Our target is the tRNA-splicing endonuclease of Pyrobaculum islandicum, an enzyme that cuts introns out of precursor tRNAs. The site spans strands, loops and helices, mixing hydrophobic and charged side chains.

Here is the target: MKGVLKGLAVVVEDVEFARKLYKEGFYGRFLGYDKVRREEVDKISAPLILALYEALYLAERGKLKVVSKNGTEVLPEKLIELGREKIKNFDDIYKIYKYFRDLGYVVKSGLKFGALFSVYERGPGIDHAPMVVVFLEPDRGISATDITRGGRLSHSVKKTFTLATVSKQTGEVVLLGFSWAKL

And here is our starting nanobody: DVQLVESGGGLVQAGGSLRLSCAASGFSIRDFLMYWGRQAPGKGREWVSMIYPEGDNTAYASSVKGRFTISRDNAKNTLYLQMNNLKPEDTALYYCAKLDMEGMGFRTSWGQGTQVTVSS

In silico complex, binder last:
Amino acid sequence: MKGVLKGLAVVVEDVEFARKLYKEGFYGRFLGYDKVRREEVDKISAPLILALYEALYLAERGKLKVVSKNGTEVLPEKLIELGREKIKNFDDIYKIYKYFRDLGYVVKSGLKFGALFSVYERGPGIDHAPMVVVFLEPDRGISATDITRGGRLSHSVKKTFTLATVSKQTGEVVLLGFSWAKL
Amino acid sequence: DVQLVESGGGLVQAGGSLRLSCAASGFSIRDFLMYWGRQAPGKGREWVSMIYPEGDNTAYASSVKGRFTISRDNAKNTLYLQMNNLKPEDTALYYCAKLDMEGMGFRTSWGQGTQVTVSS
């Protein structure tokens, strides 16, 4: 039930555990594979690579034991310290990650959209399209450029586009959704 | 610029051996998880072997365990795959890869690959 911390990634080498994590929530990405549908998982015998936020989320819920290369346990608070050191706005971004995961959504990287996360109700390859989530730093105003970019992205990819932040006043996740309205 | 250049592929008879090399530039291979993958004709990519940073920990796909050995030479910045007792099923384009984190996800950098063909 272990994953090995390496940089900002956690590697799950046990094949049956890797398959379980992926089936349960599309956690991680199998090494050497771009996309794996749920029905194909039992044919995959590869390590699963978890992003830091995925590993932290699973570890905080007792579903993953993170270890160093020497086998020493890496507790969630150490993963948090690593995230704060290496990732700007880590605490707010992780709150946004947890927000969607706790509601039962599948949360994947938004990297290919230039965004923070791609959020699915059921998962990639099952859903028609993800919600594309972009991080807005706290207390930063929303510019006309932000609104225009949201509208353009929503239209060109036919996906829901969402700005997400954490209120400094309340500590709560705040979402501003965009969709293209054809007139 | 990150570059990965594979070499050492070719035609070999079943039971034979080959040694693949992957020359890396633009980064130090000792600092990253490096791996070999392969793609057979008409099939998707699959992983073959990986090596953790600092060279001591390795892992292998079950289909190649005991036959293939991954290694690296940090001074030459080169990754190797020694392939023994080759089988026709090992016929594929072999590529080395670097696992890197980018943003909130991860990105893999691949080389162009070197063809290995195993005849019966």

Numbering is sequential along each chain, without an antibody scheme. Every structure and binding outcome here is a prediction, with no measurement behind it. We compare each design with the template, meaning the best so far.

## Design 1: position 102

We begin in CDR3 with Glu102 to Leu, where the glutamate rests against target Leu111. Predicted binding is unchanged, so the template stays. Leucine touches the same residue, suggesting that this contact needs no charge.

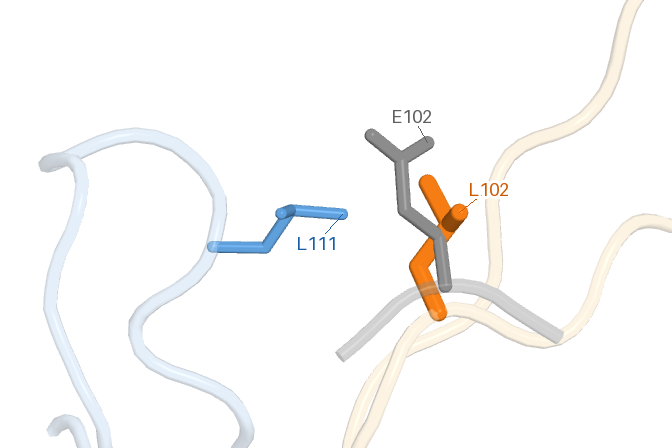
Glu102 to Leu beside target Leu111, with the old side chain gray, the new orange and the target blue. In every panel, a dashed line is a polar contact in that particular model; a bond that most other predictions lack is treated as absent in the text.

## Design 2: position 104

Next is Met104 to Val. The methionine sits in a hydrophobic pocket of target Tyr53, Ile87, Ile93, Leu116 and Phe117. The edit is predicted to be neutral and is dropped. Valine loses Ile87 and Phe117, but a hydrogen bond from its backbone to Tyr53 may compensate.

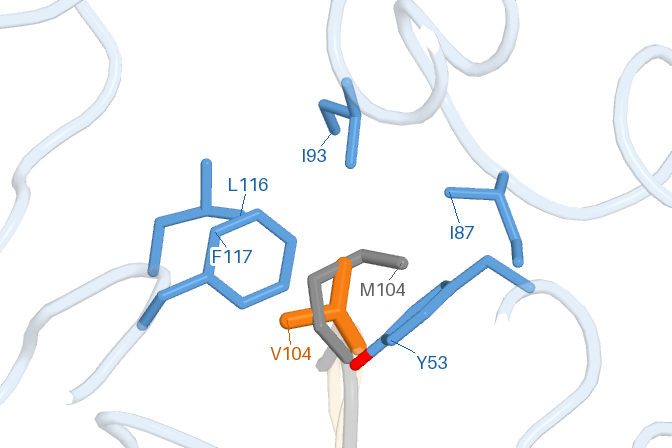
Met104 to Val among target Tyr53, Ile93 and Phe117.

## Design 3: position 50

In CDR2, Met50 to Phe replaces a residue lying against target Glu13, Leu31 and Pro47. This design ranks lower. The ring touches target Lys6 and Leu31, while binder Tyr52 loses its hydrogen bond to Glu13. Flexible methionine may fit more easily, and it stays.

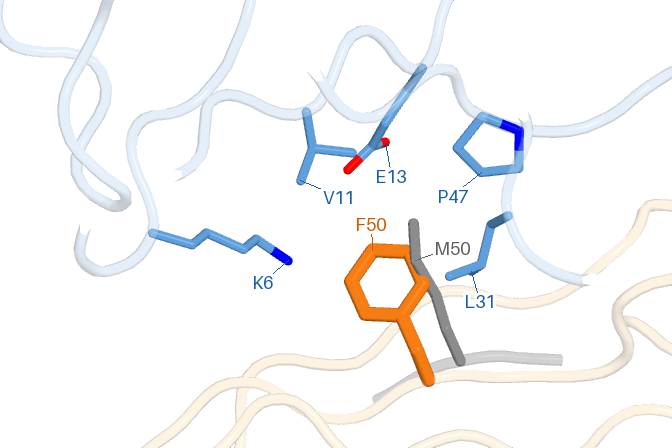
Met50 to Phe near target Lys6, Glu13 and Leu31.

## Design 4: positions 53, 106, 108

Now we combine Pro53 to Asp, Phe106 to Glu and Thr108 to Trp. On the target, the proline touches Lys6 and the phenylalanine Ile49, while the threonine and the phenylalanine's backbone hydrogen-bond to Arg29. Predicted affinity is about the same, and nothing carries forward. Aspartate only grazes Lys6, glutamate meets Arg29, and tryptophan covers Arg29 and Leu31, perhaps offsetting the lost Ile49 packing.

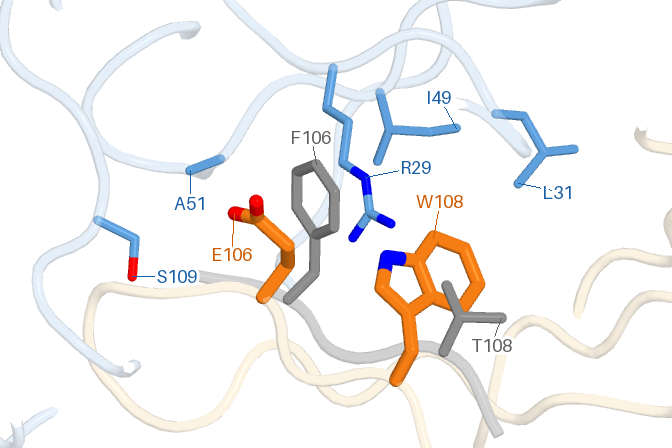
Phe106 to Glu and Thr108 to Trp near target Arg29, Leu31 and Ile49.

## Design 5: positions 101, 104, 108

Here we have Met101 to Glu, Met104 to Tyr and Thr108 to Asp. The old residues meet the target's Leu8, pocket and Arg29, respectively. Predicted binding is greatly improved, and this becomes the template.

Glu101 hydrogen-bonds to the backbone of target Leu8, and Tyr104 occupies the pocket. Salt bridges join binder Asp108 to target Arg29, and binder Arg45 to target Asp34. The two new acids plausibly help by finding complementary partners, though we cannot credit any single edit.

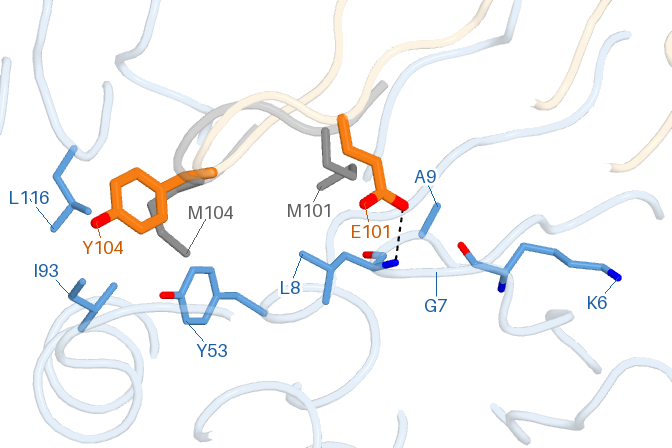
Met104 to Tyr and Met101 to Glu near target Leu8, Tyr53 and Ile93.

## Design 6: positions 52, 101

Consider Tyr52 to Gly with Glu101 to Ile. The tyrosine touches target Lys6 and Val11 and hydrogen-bonds to Glu13; the glutamate bonds to Leu8. The predicted effect is neutral, and the template stands. Glycine gives up nearly all contact, while isoleucine lies against target Leu8 and Ala9, possibly balancing the loss.

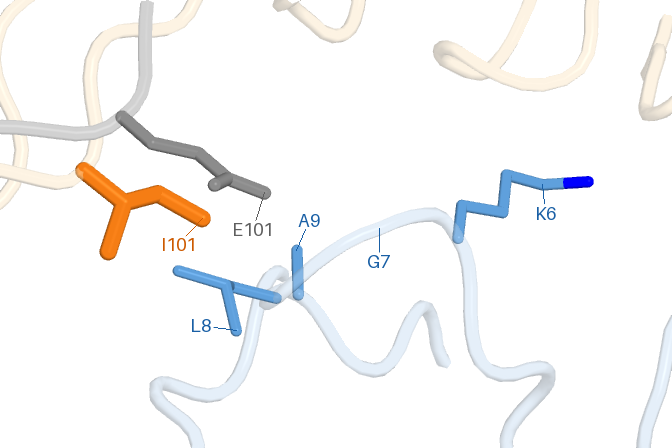
Glu101 to Ile beside target Leu8 and Ala9.

## Design 7: position 103

Gly103 to Pro changes a residue with no lasting target contact. This design ranks slightly higher and becomes the template. Proline reaches target Ile87, and the backbone of binder Tyr104 gains a hydrogen bond to target Ser109. The ring may both add packing and steady the loop.

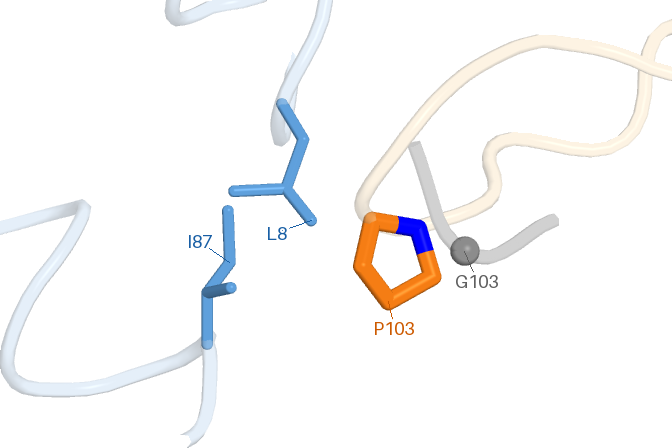
Gly103 to Pro with target Leu8 and Ile87.

## Design 8: positions 104, 107, 108

We turn to Tyr104 to Met, Arg107 to Met and Asp108 to Gln, replacing partners of the target's pocket, Leu111 and Arg29. Predicted affinity is lower, so we keep the template. The methionines still meet the pocket and Leu111, but glutamine bonds to the target backbone at Gly32 and Tyr33. The lost salt bridge is a likely cause, although it is not tested alone.

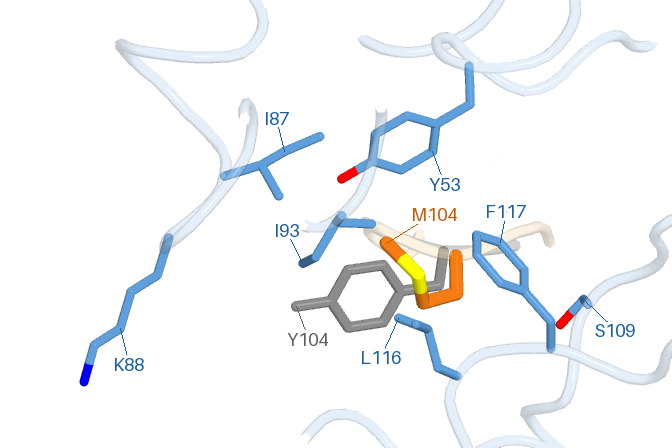
Tyr104 to Met among target Tyr53, Ile93 and Phe117.

## Design 9: positions 50, 102, 106

Met50 to Phe and Glu102 to Leu return, joined by Phe106 to Leu. The first two positions have their original contacts, while Phe106 spans target Ala9, Ile49, Leu50 and Ala51. The predicted effect is strongly negative, and none is kept. Leu106 retains only Ile49, and binder Tyr104 loses target Ile87 and Ile93. Positions 50 and 102 keep their partners. Leucine may cover the strand surface poorly, though Phe50, unfavorable alone, may contribute.

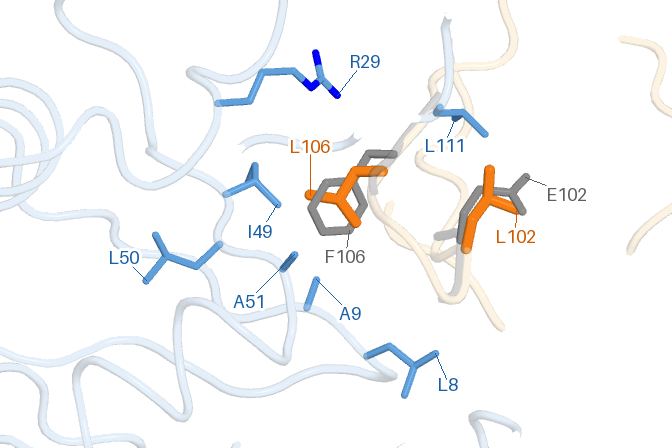
Phe106 to Leu and Glu102 to Leu near target Ile49 and Leu111.

## Design 10: position 57

Asn57 to Ile alters a CDR2 residue without a consistent target partner. Predicted binding is unchanged, as is the template. Isoleucine merely brushes target Glu13 and Lys69. Binder Glu54 and Asp56 gain salt bridges to Lys69 while binder Tyr52 loses contacts, perhaps an even trade.

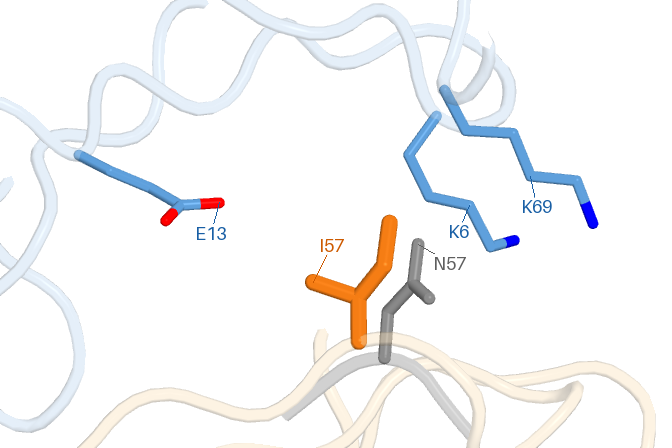
Asn57 to Ile near target Glu13 and Lys69.

## Design 11: positions 57, 104

Now Asn57 to Asp accompanies Tyr104 to Met. The asparagine is largely free, and the tyrosine sits in the pocket. Predicted affinity is slightly higher, and both edits enter the template. Met104 trades target Ile87 for Phe117, and its backbone bonds to target Tyr53 as well as Ser109. Asp57 just reaches target Lys69. Either pocket fit or weak charge attraction could explain the gain.

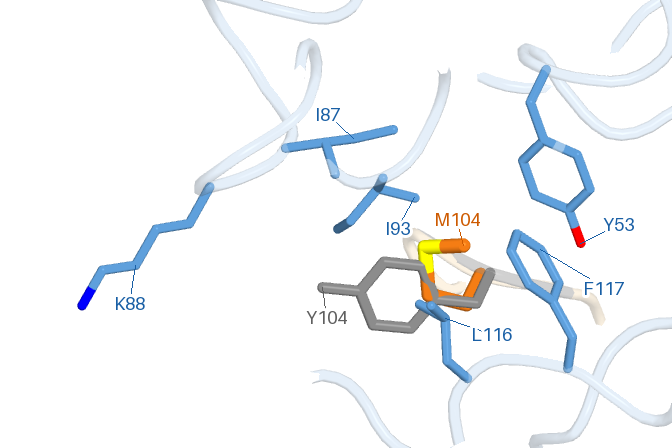
Tyr104 to Met among target Tyr53, Ile87 and Phe117.

## Design 12: position 104

Met104 to Phe replaces that same pocket methionine. The edit is predicted to be neutral, so methionine remains. Phenylalanine packs against only target Ile93 and Leu116 but keeps both backbone hydrogen bonds, suggesting that the pocket accepts varied hydrophobic shapes.

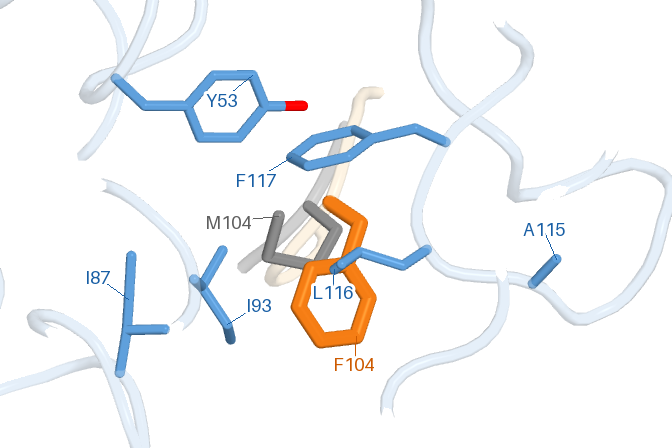
Met104 to Phe beside target Ile93 and Leu116.

## Design 13: position 107

With Arg107 to Leu, we change a neighbor of target Leu111. The design ranks about level and is set aside. Leucine keeps that contact and adds target Lys112, so the arginine's charge seems dispensable.

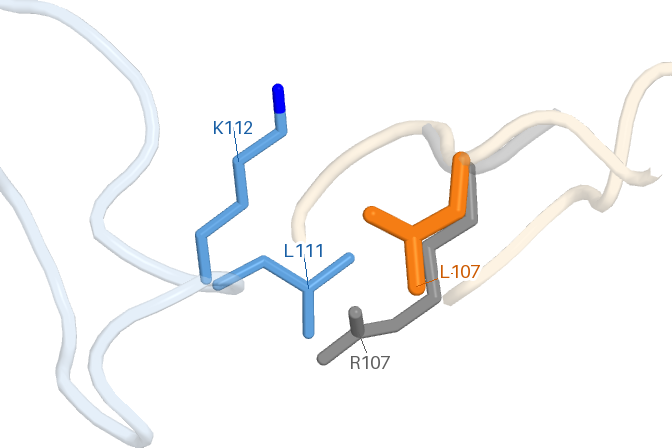
Arg107 to Leu beside target Leu111 and Lys112.

## Design 14: position 107

What about Arg107 to Phe, at that same contact? Predicted binding is again unchanged, and arginine stays. The ring also leans on target Leu111, which apparently accommodates quite different side chains.

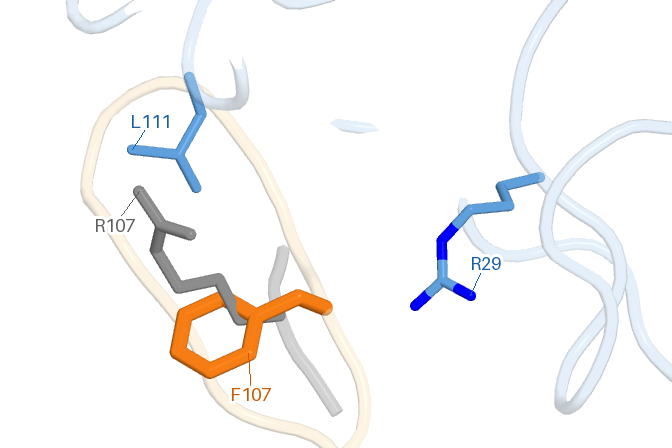
Arg107 to Phe with target Arg29 and Leu111.

## Design 15: position 99

Leu99 to Lys changes a residue in only light contact with target Arg29, Leu31 and Ile49. Predicted binding is sharply reduced, and leucine stays. Lysine packs against Ile49 but brings its positive charge close to Arg29, so repulsion is the likely cost. Even a lightly engaged position can be sensitive to charge.

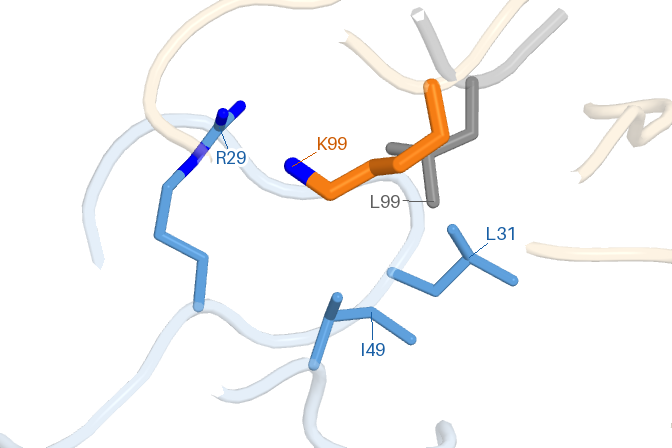
Leu99 to Lys near target Arg29, Leu31 and Ile49.

## Design 16: positions 35, 104, 106

Next come Tyr35 to Met, Met104 to Val and Phe106 to Trp. Tyr35, in CDR1, touches target Leu31 and Gly32; the others occupy the pocket and strand surface. This design ranks far lower and is dropped. Its placement is too uncertain for contacts to explain why. Valine was tolerated on an earlier template, which tentatively points to the other two edits.

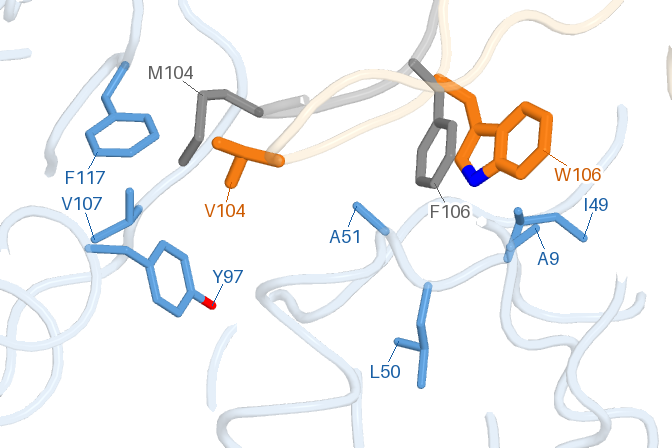
Met104 to Val and Phe106 to Trp near target Ile49 and Phe117, with the old binder overlaid on the new pose.

## Design 17: positions 33, 106

We pair Leu33 to Gln with Phe106 to Val. The leucine touches target Leu31, and the phenylalanine covers the strand surface. The pair is predicted to be strongly deleterious, and the template holds. No reliable binding geometry emerges, so lost hydrophobic coverage is only a possible explanation.

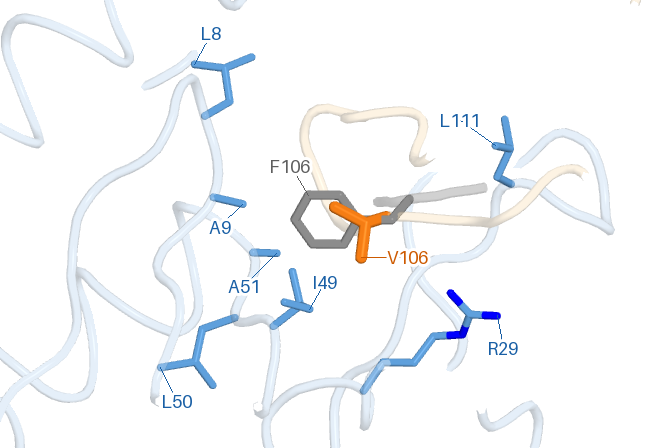
Phe106 to Val with target Ala9, Ile49 and Ala51.

## Design 18: positions 50, 104, 106

Take Met50 to Phe, Met104 to Phe and Phe106 to Leu. The old residues meet the target's Leu31 patch, pocket and strand surface. Predicted affinity is much lower, and the template stays. Phe50 keeps methionine's partners and Phe104 remains in the pocket, but Leu106 leaves the strands for target Arg29. The edits at 50 and 106, shared with design 9, are the likelier causes.

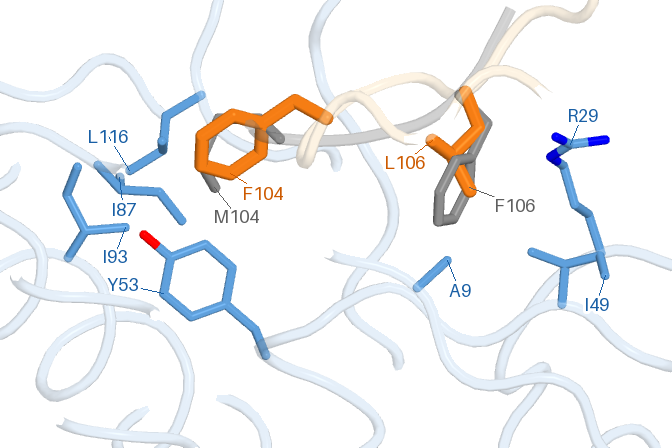
Met104 to Phe and Phe106 to Leu near target Arg29, Ile49 and Tyr53.

## What the predictions favor

Design 11 is the best overall, ranking far above the start: DVQLVESGGGLVQAGGSLRLSCAASGFSIRDFLMYWGRQAPGKGREWVSMIYPEGDDTAYASSVKGRFTISRDNAKNTLYLQMNNLKPEDTALYYCAKLDEEPMGFRDSWGQGTQVTVSS

It carries Asn57 to Asp, Met101 to Glu, Gly103 to Pro and Thr108 to Asp, and its interface is confidently predicted.

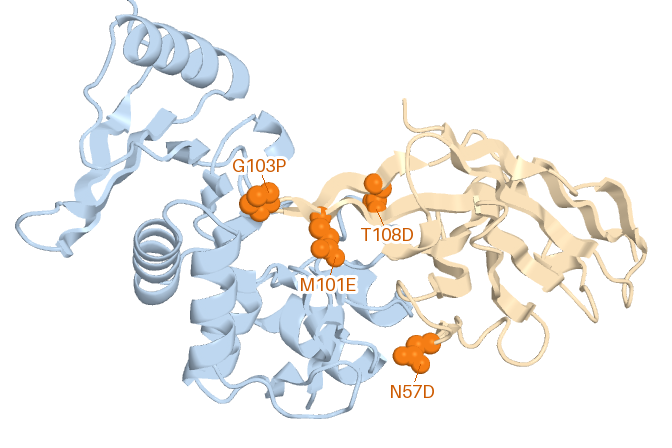
The final complex, with the target pale blue, the binder pale orange and side chains that differ from the start as orange spheres.

The predictions favor a CDR3 with phenylalanine at 106 on the strands around target Ile49, a hydrophobic residue such as methionine at 104 in the pocket, and proline at 103. Acids at 108 and 101 suit target Arg29 and the Leu8 backbone, although their separate contributions are unresolved. Binder Leu33, Tyr35, Trp47 and Met50 provide a largely hydrophobic surround for target Leu31, while binder positions 102 and 107 tolerate either their charged residues or hydrophobic replacements.

They disfavor a positive charge at 99, beside target Arg29, and phenylalanine at 50. Replacing binder Phe106 also looks risky: once it spans the strands, every design that changes it ranks far lower, though always alongside other edits.